# Redesigning a minibinder for a Bilophila FMN reductase-like protein

The target is the NADPH-dependent FMN reductase-like domain-containing protein from Bilophila.

Target sequence: MESPFPSRAELDPPEQTPHVCLLACSPHPDGSTDAAARLLEQALLSRGATVDRIRLREYAIHPCIGCGYCSAHPGHCVFDGDDVADLFRRMEHADSLILNIPVYFYGPPALLKGFIDRAQIFWEQRREGTRTPRRPAHAVLCAARTRGDRLFEANLLILRCFLDTLGFSLHEPLLLRGVERPTDLLHSQAIAQIERFGLEAAEQATRFYHE

Starting binder: MSEEEFKELVKELLEYIEKYGDDPKNWEFIKKYGKRLIHYMYSHDKLKKNPELKELIDKLMDIVKAN

Predicted starting complex, target first:
């Protein structure tokens, strides 16, 4: 029996193509973090990956208010009319995640933390003893400061918990210091580091499903 | 491909699922092709920002997940 649908090159790549969800977490467009996200996307595309680039600032995200509704009503949040459920579905559909995060006061930006706290809905389900296989996740953290031994520690602690709750394992992150403006990327080795990181992330997404 | 061409492909798959989705032999194809349509849409800013396409793709994502 012939296929009911015409073959299209755009839909039938030669080999298994990983799908990567790239969260651009800066609350402002066109900064160094957005420039880094564009470089990551280009590296992923150059390896044949498809990329869902999520610019977190473009979405309606109500922070969790700690009401307990999702404990009493599994899978549901009082704020389900916003964009959070859509974003989590897109992330769950991906073979891997990359989060590109500016450091704000040692932590994530408030918008990102508000999104992270909505993962309470999944935490309630995981406490019932169900675990899924862990897919790879990656992070690129951008800090304007050049000094500080603990500059990235809080973000990484938060991300490991968040990603574990979603069924992902955080791999070795890329930590960039002294990057505030897009031009700061030009005056450091950051461009090459970001490109290499994206190429490696694409390879790890592919390898995870091909054993 | 254009937005209209893509929309028609998604609609055709959804109709195919309604007509032939009771037969388990068809689900390997349905999930594989459905996954490719979902990935294609989210890889293109114009498509993923179209509310009509998003509604169709949300249905497809639910169907693929449930089967």
């Amino acid at each position: 029996m012939e296929s009911p649908f015409p073959s299209r090159a755009e839909l039938d790549p030669p080999e298994q193509t990983p799908h990567v969800c790239l969260l651009a977490c800066s609350p402002h467009p066109d900064g160094s973090t957005d420039a880094a996200a564009r470089l990551l996307e280009q590296a992923l595309l150059s390896r044949g990956a498809t990329v869902d680039r999520i610019r977190l600032r473009e979405y309606a995200i109500h922070p969790c208010i700690g009401c307990g509704y999702c404990s009493a009503h599994p899978g549901h949040c009082v704020f389900d009319g916003d964009d959070v459920a859509d974003l989590f579905r897109r992330m769950e559909h991906a073979d891997s995640l990359i989060l590109n995060i500016p450091v704000y006061f040692y932590g994530p930006p408030a918008l990102l933390k508000g999104f992270i706290d909505r993962a309470q809905i999944f935490w309630e389900q995981r406490r019932e003893g169900t675990r899924t296989p862990r897919r790879p996740a990656h992070a690129v953290l951008c800090a304007a400061r050049t000094r500080g031994d603990r500059l990235f520690e809080a973000n990484l602690l938060i991300l490991r918990c968040f990603l574990d709750t979603l069924g992902f394992s955080l791999h070795e992150p890329l930590l960039l210091r002294g990057v505030e403006r897009p031009t700061d990327l030009l005056h450091s080795q950051a461009i090459a580091q970001i490109e290499r990181f994206g190429l490696e992330a694409a390879e790890q997404a592919t390898r995870f499903y091909h054993e | 491909m254009s937005e209209e061409e893509f929309k028609e492909l998604v609609k055709e798959l959804l109709e195919y699922i309604e007509k032939y989705g009771d037969d388990p032999k068809n689900w390997e194809f349905i999930k594989k092709y459905g996954k490719r349509l979902i990935h294609y849409m989210y890889s293109h800013d114009k498509l993923k920002k179209n509310p009509e396409l998003k509604e169709l793709i949300d249905k497809l994502m639910d169907i693929v997940k449930a089967n």

Every structure and binding outcome here is a prediction from a modeled interface, not a measurement.

## Tyrosine in place of Phe29, threonine in place of Ile38, asparagine in place of Met61

Q: How do these changes to binder helices 2 and 4 fare?

A: The candidate ranks lower, so the starting design remains the incumbent. The binder shifts, and its Tyr29 leaves target Pro4 and Phe5. Thr38 and Asn61 still meet target His93, but position 61 loses target Arg89. Reduced packing may explain the drop.

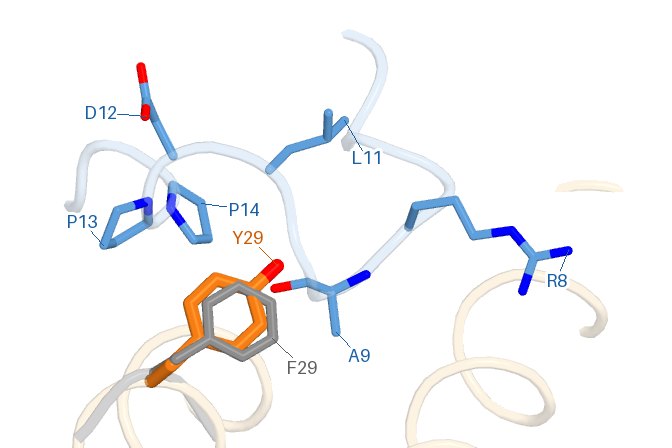
Tyrosine (orange) in place of Phe29 (gray), with the old binder overlaid on the new pose, near target Leu11 and Asp12 (blue). Throughout, dashed lines are the polar contacts of just the one model drawn; some don't hold up in repeat predictions, and the text doesn't count them.

## Phenylalanine in place of Leu13, glutamate in place of Phe29, phenylalanine in place of His39

Q: What comes of redistributing aromatic rings across helices 1 and 2?

A: Predicted affinity is far lower, and the binder cannot be placed reliably. The incumbent's Leu13 and Phe29 rest against target Phe5, while its His39 makes a hydrogen bond to target His93 that a phenylalanine ring cannot reproduce.

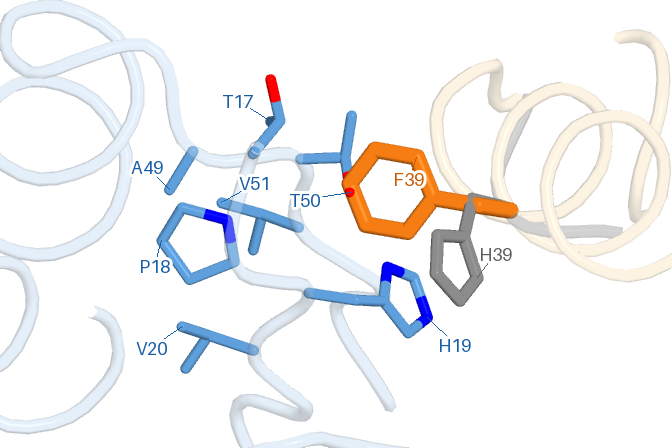
Phenylalanine in place of His39, overlaid on the incumbent's pose near target His19 and Thr50.

## Asparagine in place of Met1, valine in place of Glu12, histidine in place of Tyr42

Q: What if the binder's N-terminus changes along with helices 1 and 2?

A: The candidate ranks far worse, with no dependable pose. The incumbent's Met1, Glu12 and Tyr42 lie against target Leu11, Phe5 and the Asp52/Arg90 pair, respectively. Smaller replacements may cover these surfaces poorly.

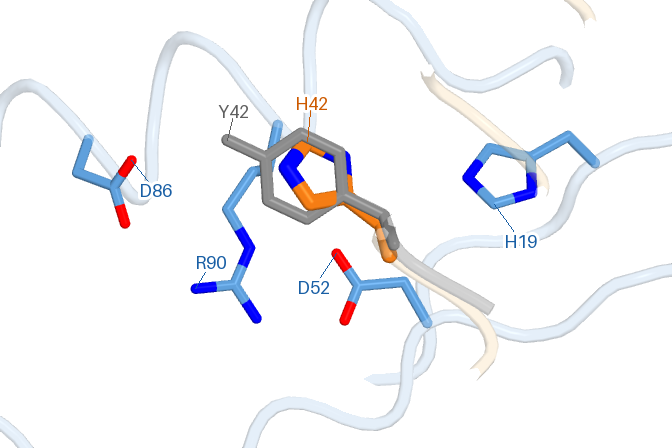
Histidine in place of Tyr42, near target Asp52 and Arg90.

## Glutamate in place of Phe29, lysine in place of Glu55, arginine in place of Asp58

Q: How does an acid on helix 2 combine with charge reversals on helix 4?

A: This candidate ranks higher and becomes the incumbent. Binder Asp58 pairs with target Arg89 but sits near the like-charged target Asp86. Arg58 reverses that arrangement, forming a salt bridge to Asp86 while lying against Arg89 despite their shared charge.

Binder His39, Met61 and Val64 also gain contacts with target His93. Glu29 only grazes target Ser3 and Phe5, and Lys55 makes no lasting contact. The new pairing and the His93 contacts plausibly help, though no change is tested alone.

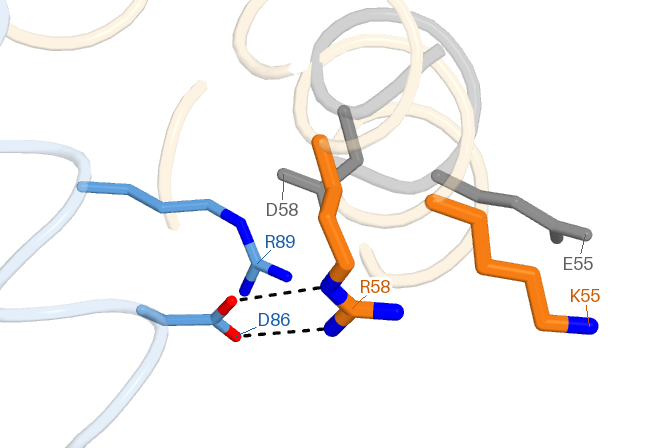
Arginine in place of Asp58 and lysine in place of Glu55, with target Asp86 and Arg89.

## Tyrosine in place of Leu13, valine in place of Ser43, glutamine in place of Asp62

Q: Where do these changes to helices 1, 2 and 4 rank?

A: Far below the new incumbent, with the binder's placement uncertain. Neutral glutamine cannot keep Asp62's salt bridge to target Arg89, and tyrosine adds a polar group where Leu13 meets target Phe5. The incumbent's Ser43 has little contact to lose.

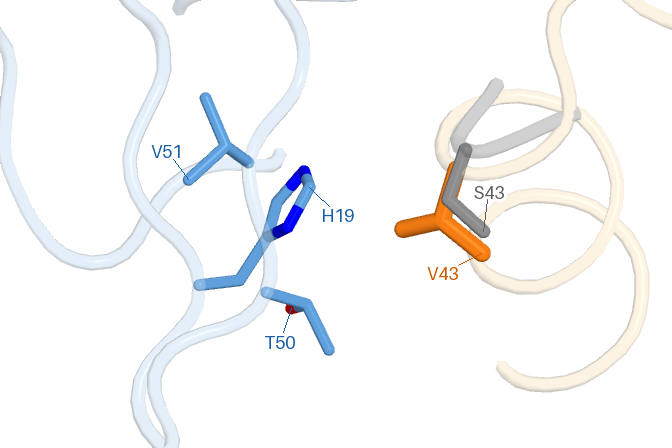
Valine in place of Ser43, near target His19, Thr50 and Val51.

## Lysine in place of Leu13, glutamine in place of Tyr40, glutamate in place of Asp62

Q: What about more polar residues on helices 1 and 2, plus a longer acid on helix 4?

A: They are predicted to weaken binding greatly, and no trustworthy pose emerges. The incumbent's Leu13 covers target Phe5, and its Tyr40 covers target Glu10 and Leu11. Flexible polar replacements probably suit this largely hydrophobic patch less well. Glu62 keeps the charge that pairs with target Arg89 but alters its reach.

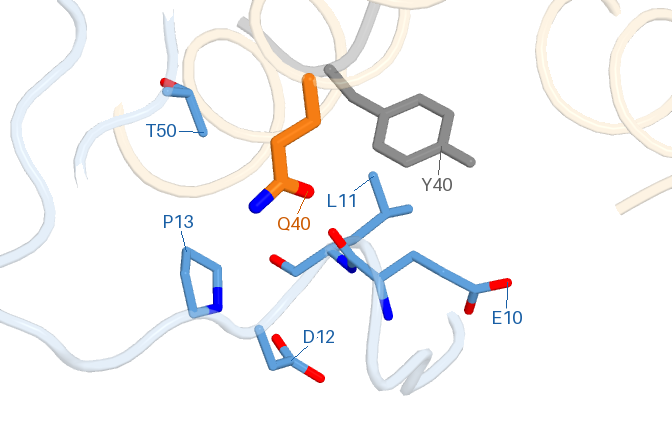
Glutamine in place of Tyr40, overlaid on the incumbent's pose near target Glu10 and Leu11.

## Phenylalanine in place of Tyr33, tyrosine in place of Arg58, threonine in place of Asp62

Q: What happens when helix 2 sheds a hydroxyl and helix 4 sheds charges?

A: The candidate scores far below the incumbent. Phe33 preserves the packing against target Phe5 and Leu11. Tyr58 trades the salt bridge with target Asp86 for a hydrogen bond, and Thr62 loses target Arg89. The missing charge pairs are the likeliest cause.

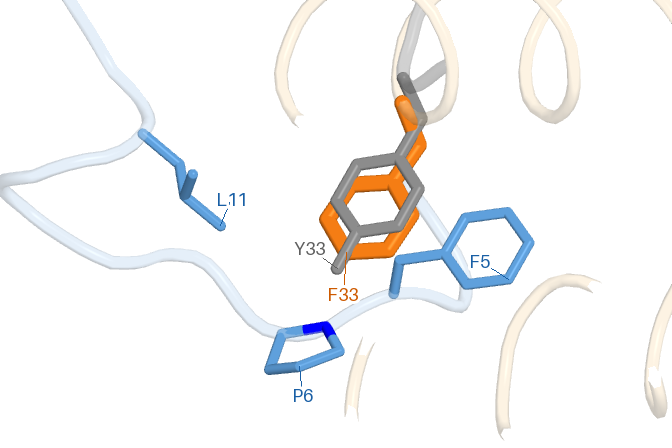
Phenylalanine in place of Tyr33, near target Phe5, Pro6 and Leu11.

## Lysine in place of Glu28, glutamate in place of Lys55, isoleucine in place of Val64

Q: How does swapping charges between helices 2 and 4, while enlarging position 64, turn out?

A: It ranks worse. Positions 28 and 55 hold no stable target contact before or after. Ile64 loses valine's contact with target His93, and binder Met61's backbone hydrogen bond to that histidine also disappears, which may account for the result.

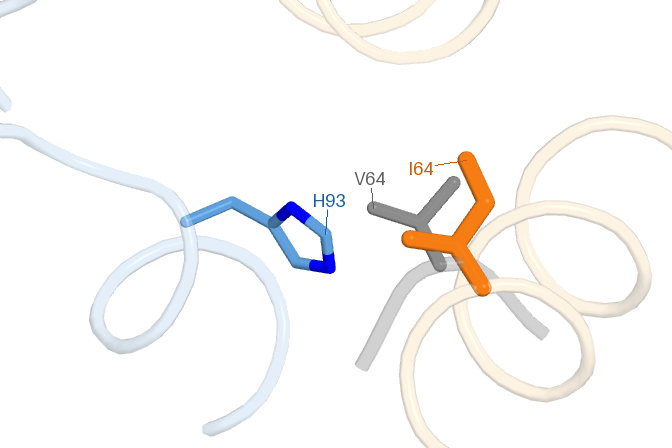
Isoleucine in place of Val64, with target His93.

## Asparagine in place of Glu29, isoleucine in place of Lys48, proline in place of Asp62

Q: What follows from neutral replacements in helices 2, 3 and 4?

A: Predicted affinity is much lower, and the pose is unresolved. Glu29 contributes little contact in the incumbent, but Lys48 and Asp62 form salt bridges to target Asp52 and Arg89 that their replacements cannot make. Proline may also distort helix 4.

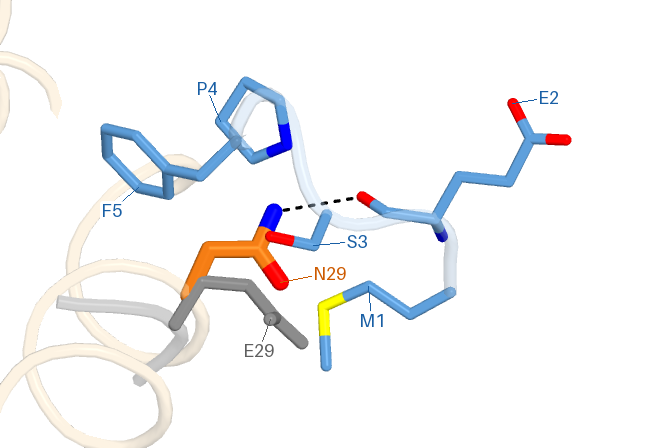
Asparagine in place of Glu29, near target Ser3, Pro4 and Phe5.

## Glutamate in place of Lys11, glutamate in place of Lys25, methionine in place of Ile57

Q: How do more acidic helices 1 and 2 fare alongside a methionine in helix 4?

A: The candidate scores above the incumbent and replaces it. None of these binder positions touches the target consistently, before or after, so contacts do not explain the gain.

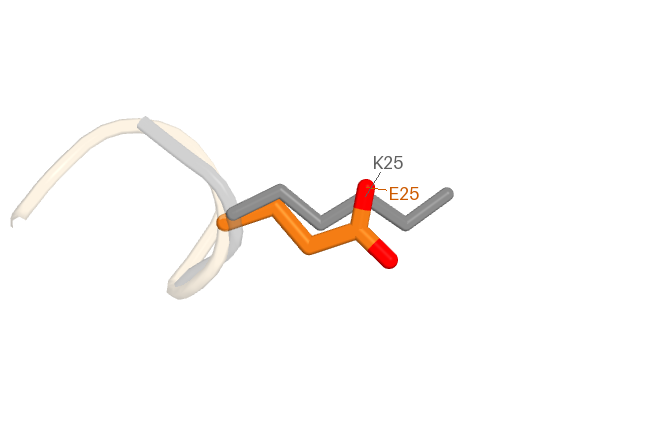
Glutamate in place of Lys25, with no target residue close enough to draw.

## Asparagine in place of Asp23, lysine in place of Glu28, alanine in place of Met41

Q: What do these changes to a binder loop and helix 2 do?

A: They are predicted to strengthen binding, and all are carried forward. The changed positions have no persistent target contact. Elsewhere, binder Met1 gains a backbone hydrogen bond to target Glu10, and binder Lys54 a salt bridge to target Asp83, suggesting an indirect effect.

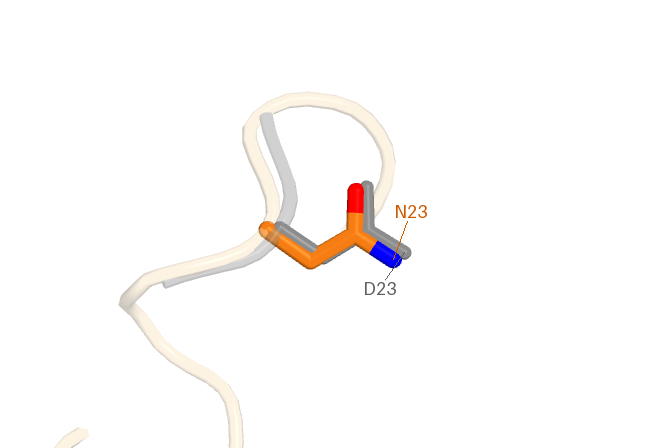
Asparagine in place of Asp23, with no target residue within drawing range.

## Arginine in place of His39, arginine in place of Lys48, tyrosine in place of Met61

Q: How do larger side chains on helices 2, 3 and 4 compare?

A: The candidate ranks far lower. Arg39 adds a salt bridge to target Asp95, but Arg48, while keeping target Asp52, loses the hydrogen bond to target Arg53's backbone. Tyr61 meets target Arg89 and Glu92 but gives up Arg90 and His93, and binder Val64 leaves that histidine too. These losses seem to outweigh the new pair.

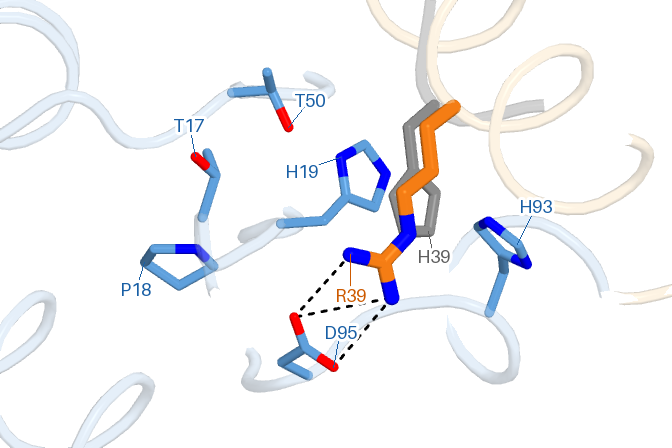
Arginine in place of His39, near target His19, His93 and Asp95.

## Isoleucine in place of Glu12, lysine in place of Glu29, methionine in place of Ile38

Q: What is the effect of this combination on helices 1 and 2?

A: It ranks far worse and yields no credible pose. The incumbent's Glu12 brushes target Pro6, its Glu29 rests on target Pro4, and its Ile38 on target His93. These contacts do not single out a cause.

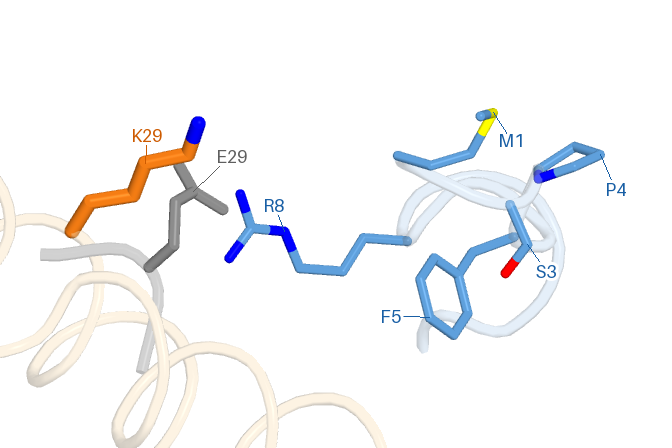
Lysine in place of Glu29, near target Pro4, Phe5 and Arg8.

## Lysine in place of Glu25, arginine in place of Lys35, lysine in place of Ala66

Q: What does extra positive charge on helices 2 and 4 bring?

A: Predicted affinity is about the same, so the incumbent stays. Lys35 skims target His210 and Glu211, whereas Arg35 forms a salt bridge with target Asp95. Positions 25 and 66 remain unengaged. An added salt bridge need not lift a candidate.

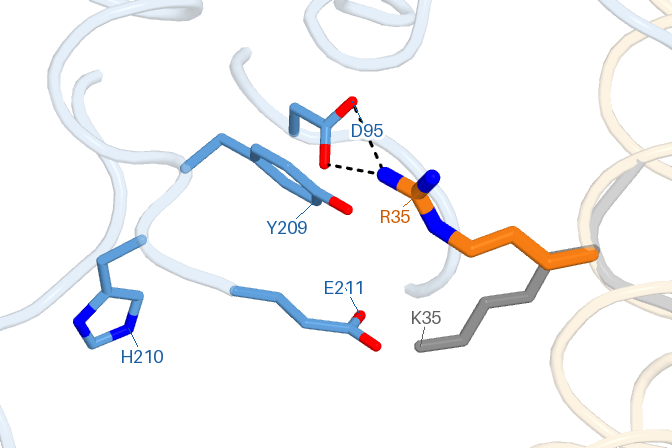
Arginine in place of Lys35, near target Asp95, His210 and Glu211.

## Methionine in place of Leu9, tryptophan in place of Tyr40, isoleucine in place of Val64

Q: Where do longer or bulkier hydrophobic residues on helices 1, 2 and 4 land?

A: They score below the incumbent. Met9 sits more fully against target Arg8 and Leu11, while Trp40 and Ile64 keep their predecessors' partners. Binder Met1 loses its backbone hydrogen bond to target Glu10, but the contacts otherwise explain little.

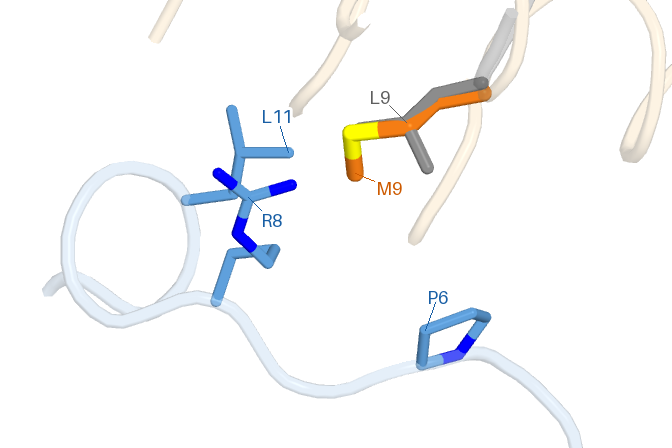
Methionine in place of Leu9, near target Pro6, Arg8 and Leu11.

## Phenylalanine in place of Leu13, glycine in place of Glu29, lysine in place of Ala41

Q: How does the binder respond to these changes in helices 1 and 2?

A: Predicted affinity is lower. Phe13 still meets target Phe5, now joined by binder Leu9 and Glu12, and Lys41 finds no regular partner. However, Gly29 loses target Pro4, and binder Met1 loses contacts with target Glu10 and Leu11. Flexible glycine might also loosen helix 2.

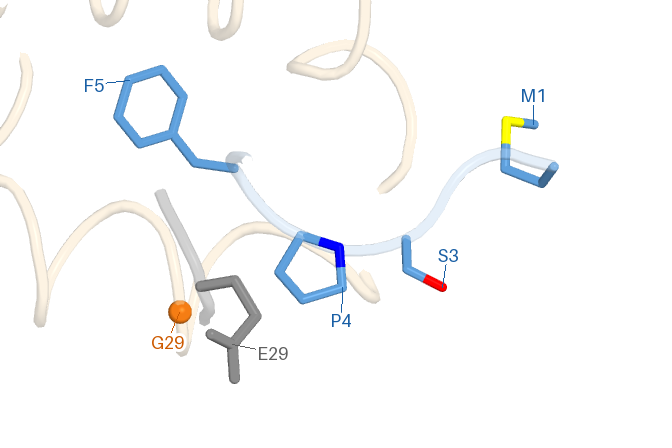
Glycine in place of Glu29, near target Ser3, Pro4 and Phe5.

## The resulting design and what the target wants

The best design is the candidate that introduces Asn23, Lys28 and Ala41, inheriting Glu11, Glu25, Glu29, Lys55, Met57 and Arg58. It ranks far above the start, with a confidently predicted interface.

Final binder: MSEEEFKELVEELLEYIEKYGDNPENWKEIKKYGKRLIHYAYSHDKLKKNPELKKLMRKLMDIVKAN

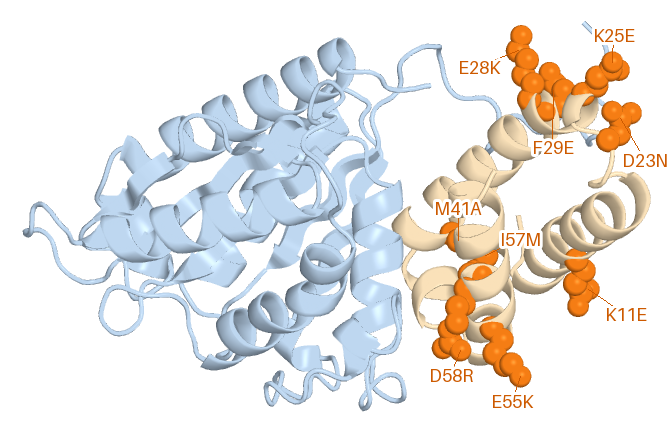
The final complex, with the target pale blue, the binder pale orange and side chains that differ from the start as orange spheres.

The predictions favor hydrophobic and aromatic cover for Pro4, Phe5 and Leu11 in the target's N-terminal loop, supplied by binder Met1, Leu13, Tyr16, Tyr33, Leu37 and Tyr40. Position 29 need not be aromatic. Around target His93, they favor packing from binder Ile38, Met61 and Val64, with a hydrogen bond from His39.

They also favor matched charges: binder Lys48, Lys54, Arg58 and Asp62 pair with target Asp52, Asp83, Asp86 and Arg89, respectively, while binder Tyr42 lies across target Asp52 and Arg90.

The predictions argue against removing those pairs, putting polar residues at position 13, or enlarging the side chains around target His93. Every candidate that replaces binder Asp62 ranks far lower. Since changes always come in groups, each of these single-position preferences remains an inference.